User: The target is a DUF86 domain-containing protein from Nocardia.

Target sequence: MAQQLTLVRSRLGTADMLISDATADLDGLWPRASAWTLRIAVEHAIEELWNSVSPRMVSVTRRAQLLVLPKYIGAQAAGEASVLWAELSVVTHHHDYELNPTVQQLRRWQESSERVVAAIDAAMSAHTGASR

Starting minibinder: MPRRGRRGRRERRKRRFVREMVRDIKALVKVFRAEGMTNGEIRDLLEMLLDASRPFYEEDVYEFLRDFVRRLFA

Structure prediction before any mutation:
Amino acid sequence: MAQQLTLVRSRLGTADMLISDATADLDGLWPRASAWTLRIAVEHAIEELWNSVSPRMVSVTRRAQLLVLPKYIGAQAAGEASVLWAELSVVTHHHDYELNPTVQQLRRWQESSERVVAAIDAAMSAHTGASR
Amino acid sequence: MPRRGRRGRRERRKRRFVREMVRDIKALVKVFRAEGMTNGEIRDLLEMLLDASRPFYEEDVYEFLRDFVRRLFA
């Protein structure tokens, strides 16, 4: 169980390093890299959830996955994940000539990503325990 | 002076979103059937999930999707 999210947690650590570098000495490239890394971590955590609890869910759209997410992680965490996904998707689809996220926004996304991943981890642990 | 261009584009985007959601719901039905759920169980689950997600939809979109799910398998 913990091994299934090891790469996700490694990606969250990478995002933390990038956000820290963005506060120290950057020319504006690191904010988008940080957001991209957080998006990848969240996407991977959701995929690992489905592989654990309902593997066929991997093949439906992200919008459908987000609709079902409350069943597994609860309405509050699923709502947070939906808002987080929408916001990260906007910033990572922008071309370089649009607004970069601020350090404060990146830190809010980082914290939200960690909460969502923790909720997914708890749901995967609960499902595995029930199956056994 | 009518503002049909902007209202027309918004309504086309809304109709596309609804169409895509209907397609997504149909895909979820296939997933839930493959997991062994009955038609009644699938309908009840989808209604519950739409209700939990109600704040994320415009009211007329929510009402349409809820009615669609209620008539699923009817």

Every structure and every effect on binding here is computed, not measured. Is L28T predicted to compromise binding relative to the starting design, our first template?

Reply: Yes, predicted binding suffers badly. L28, on the binder's first helix, rests against the target's M57, A64 and V68, and the mutant has no reliable bound position. Threonine is shorter and partly polar, so it probably covers this hydrophobic patch poorly. The template keeps L28.

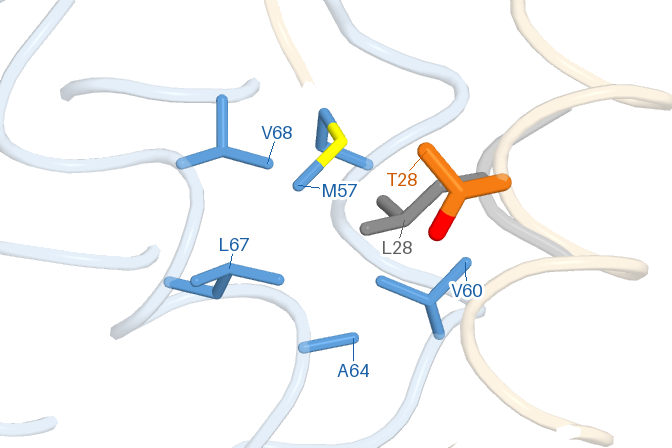
L28T overlaid on the template's pose near target M57, A64 and V68, with the old side chain gray, the new one orange and target residues blue. These views use one predicted model apiece and draw its polar contacts as dashes; a bond that most other predictions lack is treated as absent in the text.

User: What does E20L+F73L do to the binder's affinity?

Reply: It sharply lowers the predicted affinity. The binder's E20 forms a salt bridge with target R63, while F73, on the third helix, has no lasting target contact. The mutant cannot be placed with confidence. Leucine cannot supply the charge pairing, but F73L might also disturb the binder's fold, so neither substitution takes the blame alone.

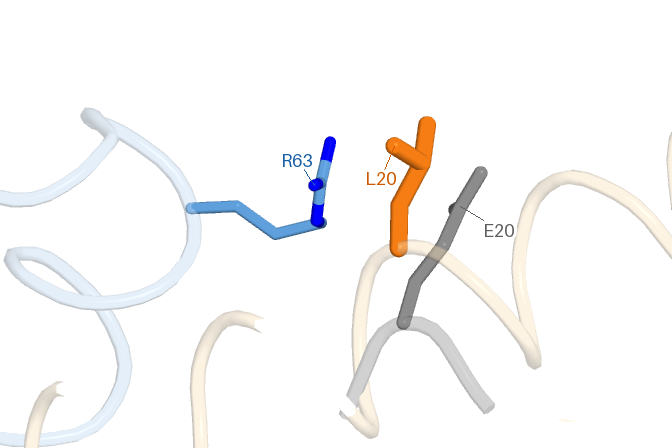
E20L beside target R63.

User: If V31L goes into the binder, is the complex more or less stable?

Reply: Much less stable, according to the prediction. V31, on the first helix, lies against target R56 and M57, and with leucine the binding arrangement becomes uncertain. Both side chains are hydrophobic, so shape is the likelier problem: leucine branches farther from the backbone than valine does.

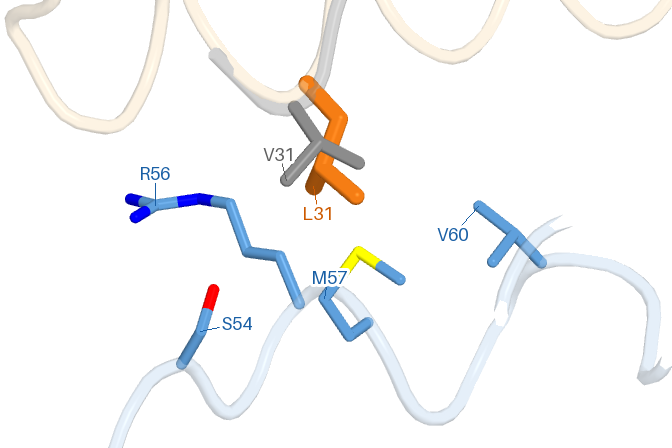
V31L overlaid on the template's pose near target R56 and M57.

User: Compared with the template, does V31F+S53V have improved binding?

Reply: No, predicted binding declines steeply, and no dependable bound structure emerges. Phenylalanine may be too bulky where valine meets target R56 and M57. However, S53V also changes a second-helix residue that grazes target L67, and the two effects cannot be separated.

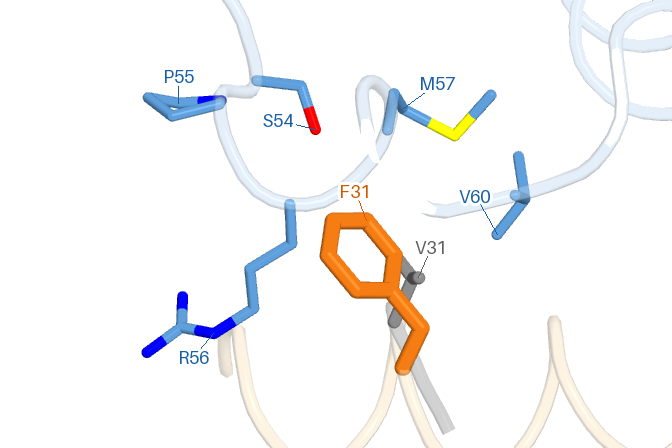
V31F overlaid on the template's pose near target R56, M57 and V60.

User: Does L50H compromise binding?

Reply: Yes, severely in the prediction. The binder's L50 only brushes target L67, and the mutant's placement is unresolved, so the contacts do little to explain a loss this large. A polar ring may disrupt hydrophobic packing that holds the second helix in place.

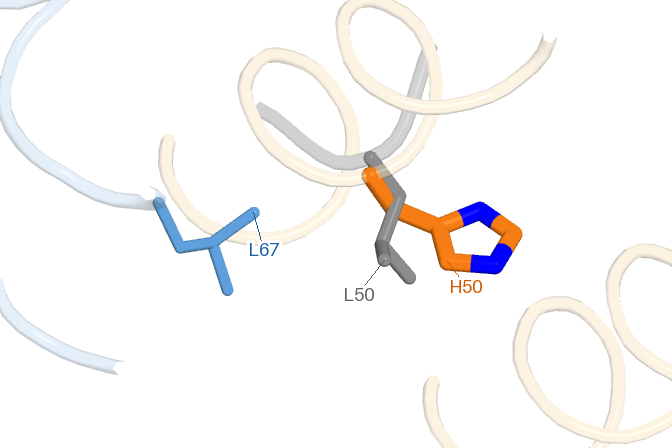
L50H overlaid on the template's pose beside target L67.

User: What does M21L+S53D do to affinity?

Reply: Computed affinity falls a long way. In the template, M21 leans on target R63 and S53 sits at the edge of target L67, whereas the mutant finds no convincing fit. Leucine may lack methionine's flexible reach, or aspartate may bring an unwelcome charge near a hydrophobic surface. The starting design remains the template.

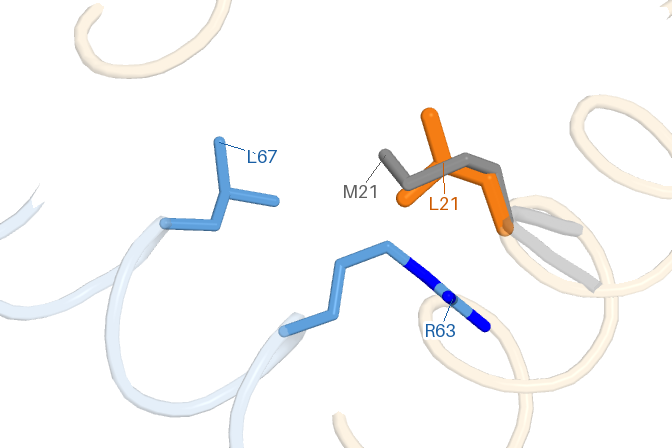
M21L overlaid on the template's pose near target R63 and L67.

User: With F56L in the binder, is the complex more or less stable?

Reply: It is predicted to be far more stable. F56, on the second helix, presses against target G79 and V83, while leucine only skims target S82 and V83. New contacts appear along the same helix: binder L49 reaches target K71, and binder A52 meets target P70. Removing the large ring plausibly lets the helix settle better, so a residue making less contact can still improve the whole interface. This mutant becomes the template.

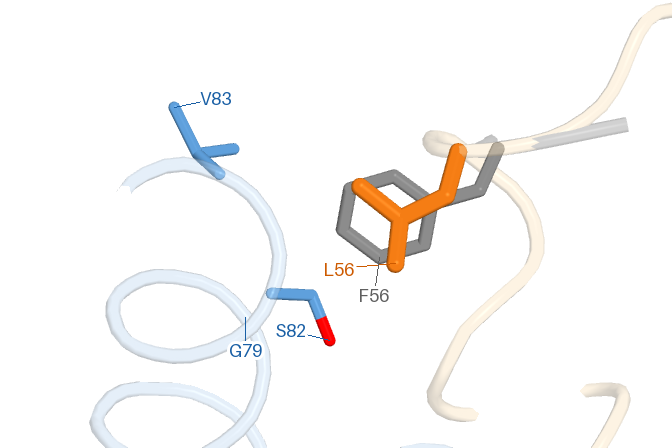
F56L with target G79, S82 and V83.

User: Does the L49A+S53H version bind better than that template?

Reply: Yes, predicted binding improves. Binder L49 touches target L67, V68, P70 and K71, and alanine keeps only L67. At binder position 53, serine's glancing contacts give way to a histidine that lies against target L67 and P70 and hydrogen-bonds to target S82 and the backbone of target L66. Binder M48 also gains target P70 and K71, and binder A52 gains target A75.

Histidine's flat ring and polar nitrogens seem suited to this mixed surface, though this mutant alone cannot apportion the credit. Both substitutions join F56L in the template.

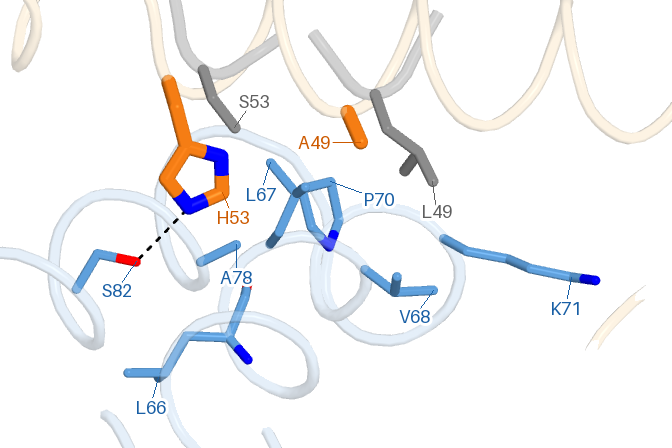
L49A+S53H with target L66, L67, V68, P70, K71 and S82.

User: Does V22S compromise binding?

Reply: No, it roughly matches the template in the prediction. Neither valine nor serine at this first-helix position makes a persistent target contact, which probably explains the tolerance. The substitution is not carried forward.

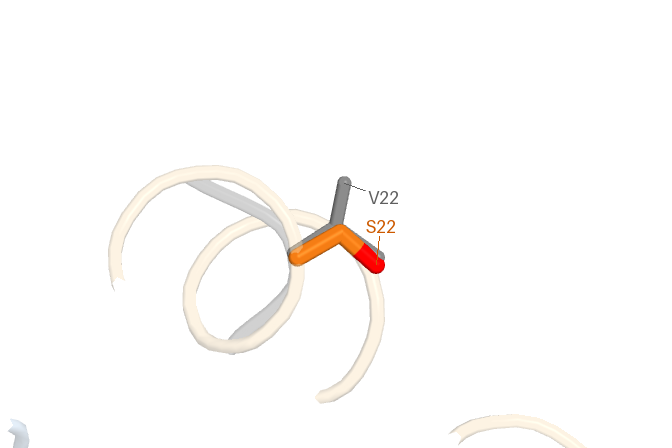
V22S, with no target residue close enough to be drawn.

User: What does V31L+E35Y do to affinity?

Reply: It greatly lowers the expected affinity. Leucine still touches target R56 and M57. Tyrosine keeps glutamate's hydrogen bond to target S54, adds one to the backbone of target R56 and rests against that residue, while binder A34 loses its contact with it.

The added contacts evidently do not guarantee a better fit. V31L is harmful by itself in the starting design, making it a reasonable suspect, but the effect of E35Y is not isolated.

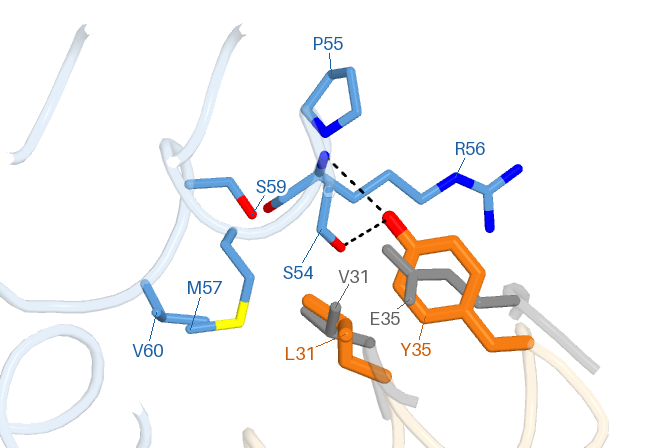
V31L+E35Y with target S54, R56 and M57.

User: If H53S goes into the template, is the complex more or less stable?

Reply: The modelled complex is much less stable. Restoring serine removes the hydrogen bonds to target L66 and S82 and the packing against target P70, leaving only a faint touch on target L67. Binder L50 now settles against L67, without making up the loss. Because A49 stays in place, this mutant isolates the histidine and shows that the template's predicted binding depends heavily on it.

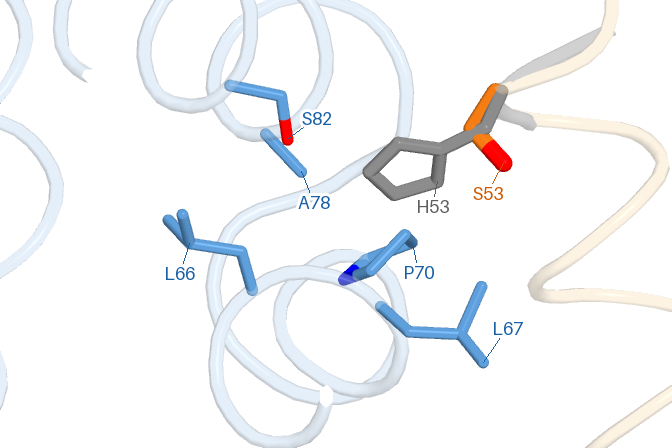
H53S with target L66, L67, P70 and S82.

User: Compared with the template, does V31I+M48F improve binding?

Reply: No, predicted binding is on a par. Isoleucine keeps valine's contacts with target R56 and M57, and phenylalanine at binder position 48 keeps target P70 while trading K71 for A75. Like valine and unlike leucine, isoleucine branches at the beta carbon, which may be the shape position 31 needs. The two substitutions could also offset each other. The template stays as it is.

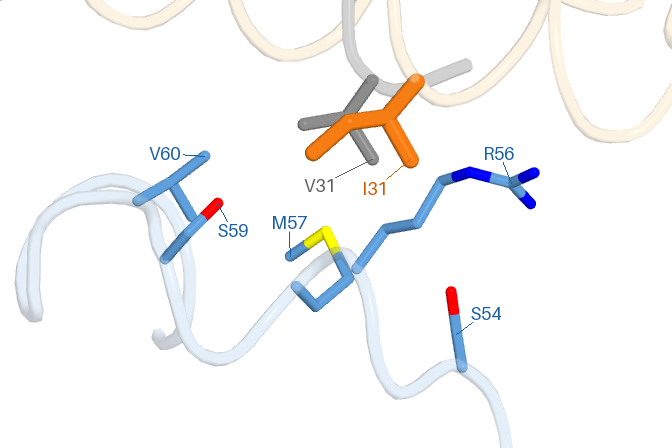
V31I with target R56, M57 and V60.

User: Does H53G compromise binding?

Reply: Yes, the predicted loss is large. Glycine has no side chain to replace histidine's packing and hydrogen bonds, and the position loses steady contact with the target. Glycine may also loosen the helix, but the missing ring is an explanation that covers serine too.

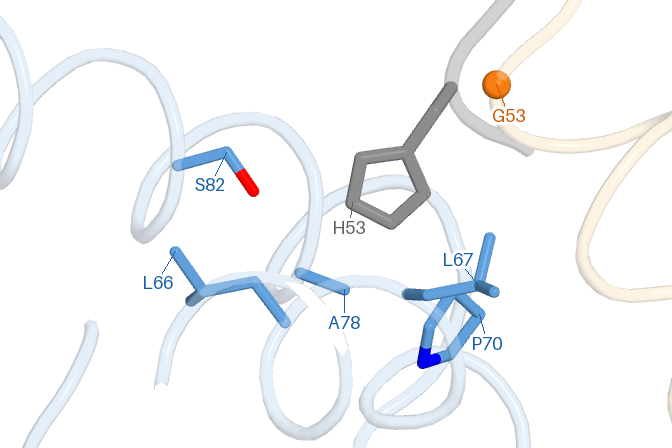
H53G with target L66, L67, P70 and S82.

User: What does L28M+M48F do to affinity?

Reply: It lowers the computed affinity. Methionine at binder position 28 touches the same target residues as leucine, M57, A64 and V68, while phenylalanine at 48 retains target P70 but loses K71. Since M48F is tolerated alongside V31I, the more flexible methionine may fill leucine's patch less snugly. Still, F48 lacks its contact with target A75 here, so the cause remains open.

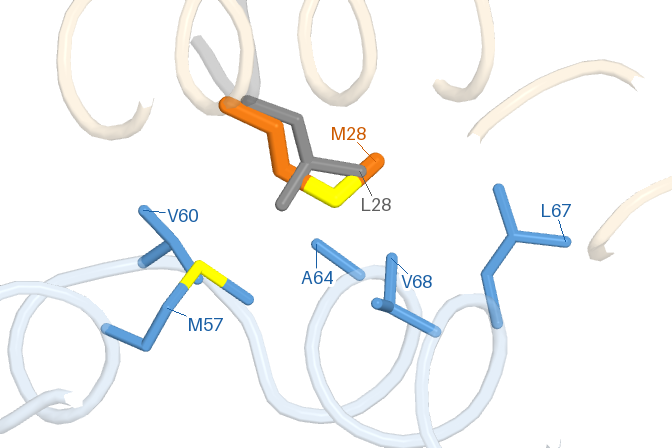
L28M with target M57, A64 and V68.

User: With H53A+F64Y, is the complex more or less stable?

Reply: Far less stable, as modelled. Alanine retains just a light contact with target L67, and binder M48 loses target K71. Binder position 64, on the third helix, has no sustained target contact with either side chain. An effect of F64Y cannot be excluded, but the result fits the other histidine replacements. Alanine favors helices, so helix formation alone seems unlikely to be what position 53 needs.

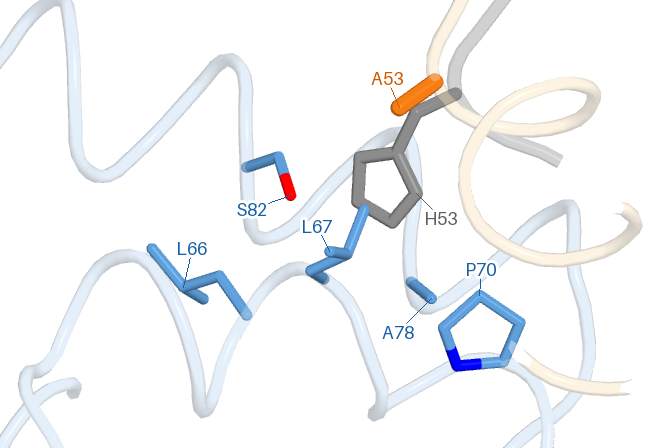
H53A with target L66, L67, P70 and S82.

User: Does the E35K version bind better than the template?

Reply: No, predicted binding is about level. Glutamate's hydrogen bond to target S54 gives way to slight contacts with target V53, S54 and Y72. That suggests neither the bond nor the negative charge is essential. The template keeps E35.

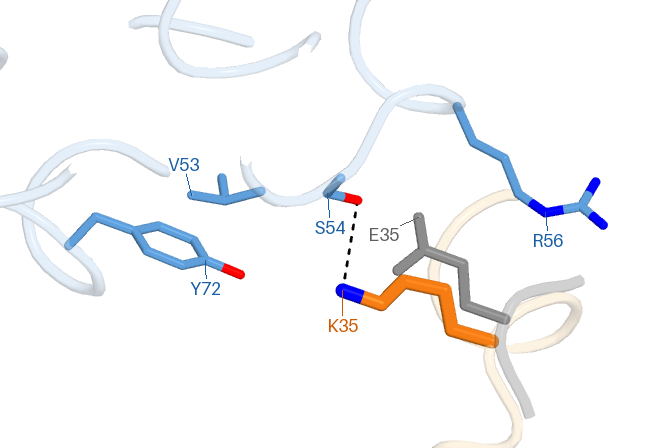
E35K with target V53, S54, R56 and Y72.

User: Which design is best overall?

Reply: It is L49A+S53H+F56L, which is predicted to bind far better than the starting design and has a confidently modelled interface.

Final sequence: MPRRGRRGRRERRKRRFVREMVRDIKALVKVFRAEGMTNGEIRDLLEMALDAHRPLYEEDVYEFLRDFVRRLFA

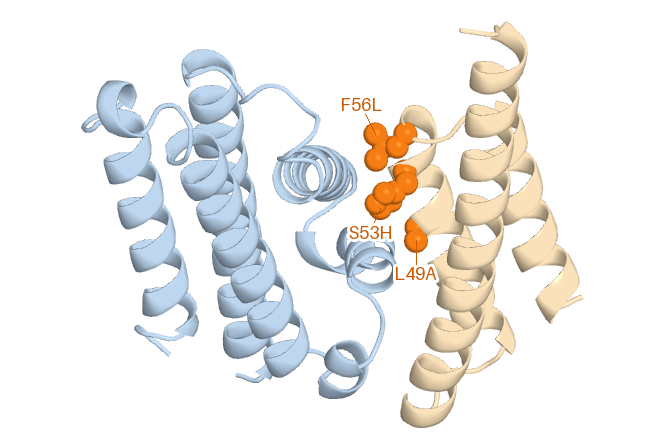
The whole final complex, with the target pale blue, the binder pale orange and the side chains of L49A+S53H+F56L as orange spheres.

User: What does this target want from a binder?

Reply: The predictions favor a grip made by two helices. On the binder's first helix, they favor leucine at 28 against target M57, A64 and V68, and a beta-branched hydrophobic residue at 31, valine or possibly isoleucine, against target R56 and M57. The acidic E20 and D24 pair with target R63, with binder F17 and M21 packed against it, although none of those four is tested alone.

On the second helix, they favor histidine at 53, which combines packing on target L67 and P70 with hydrogen bonds to target L66 and S82. Leucine is much preferred to phenylalanine at binder position 56. Alanine at 49 accompanies the histidine, without evidence that it helps by itself.

The predictions argue against threonine at 28, leucine at 31, histidine at 50 and small replacements for H53. Serine at 22 and lysine at 35 are tolerated but bring no predicted gain.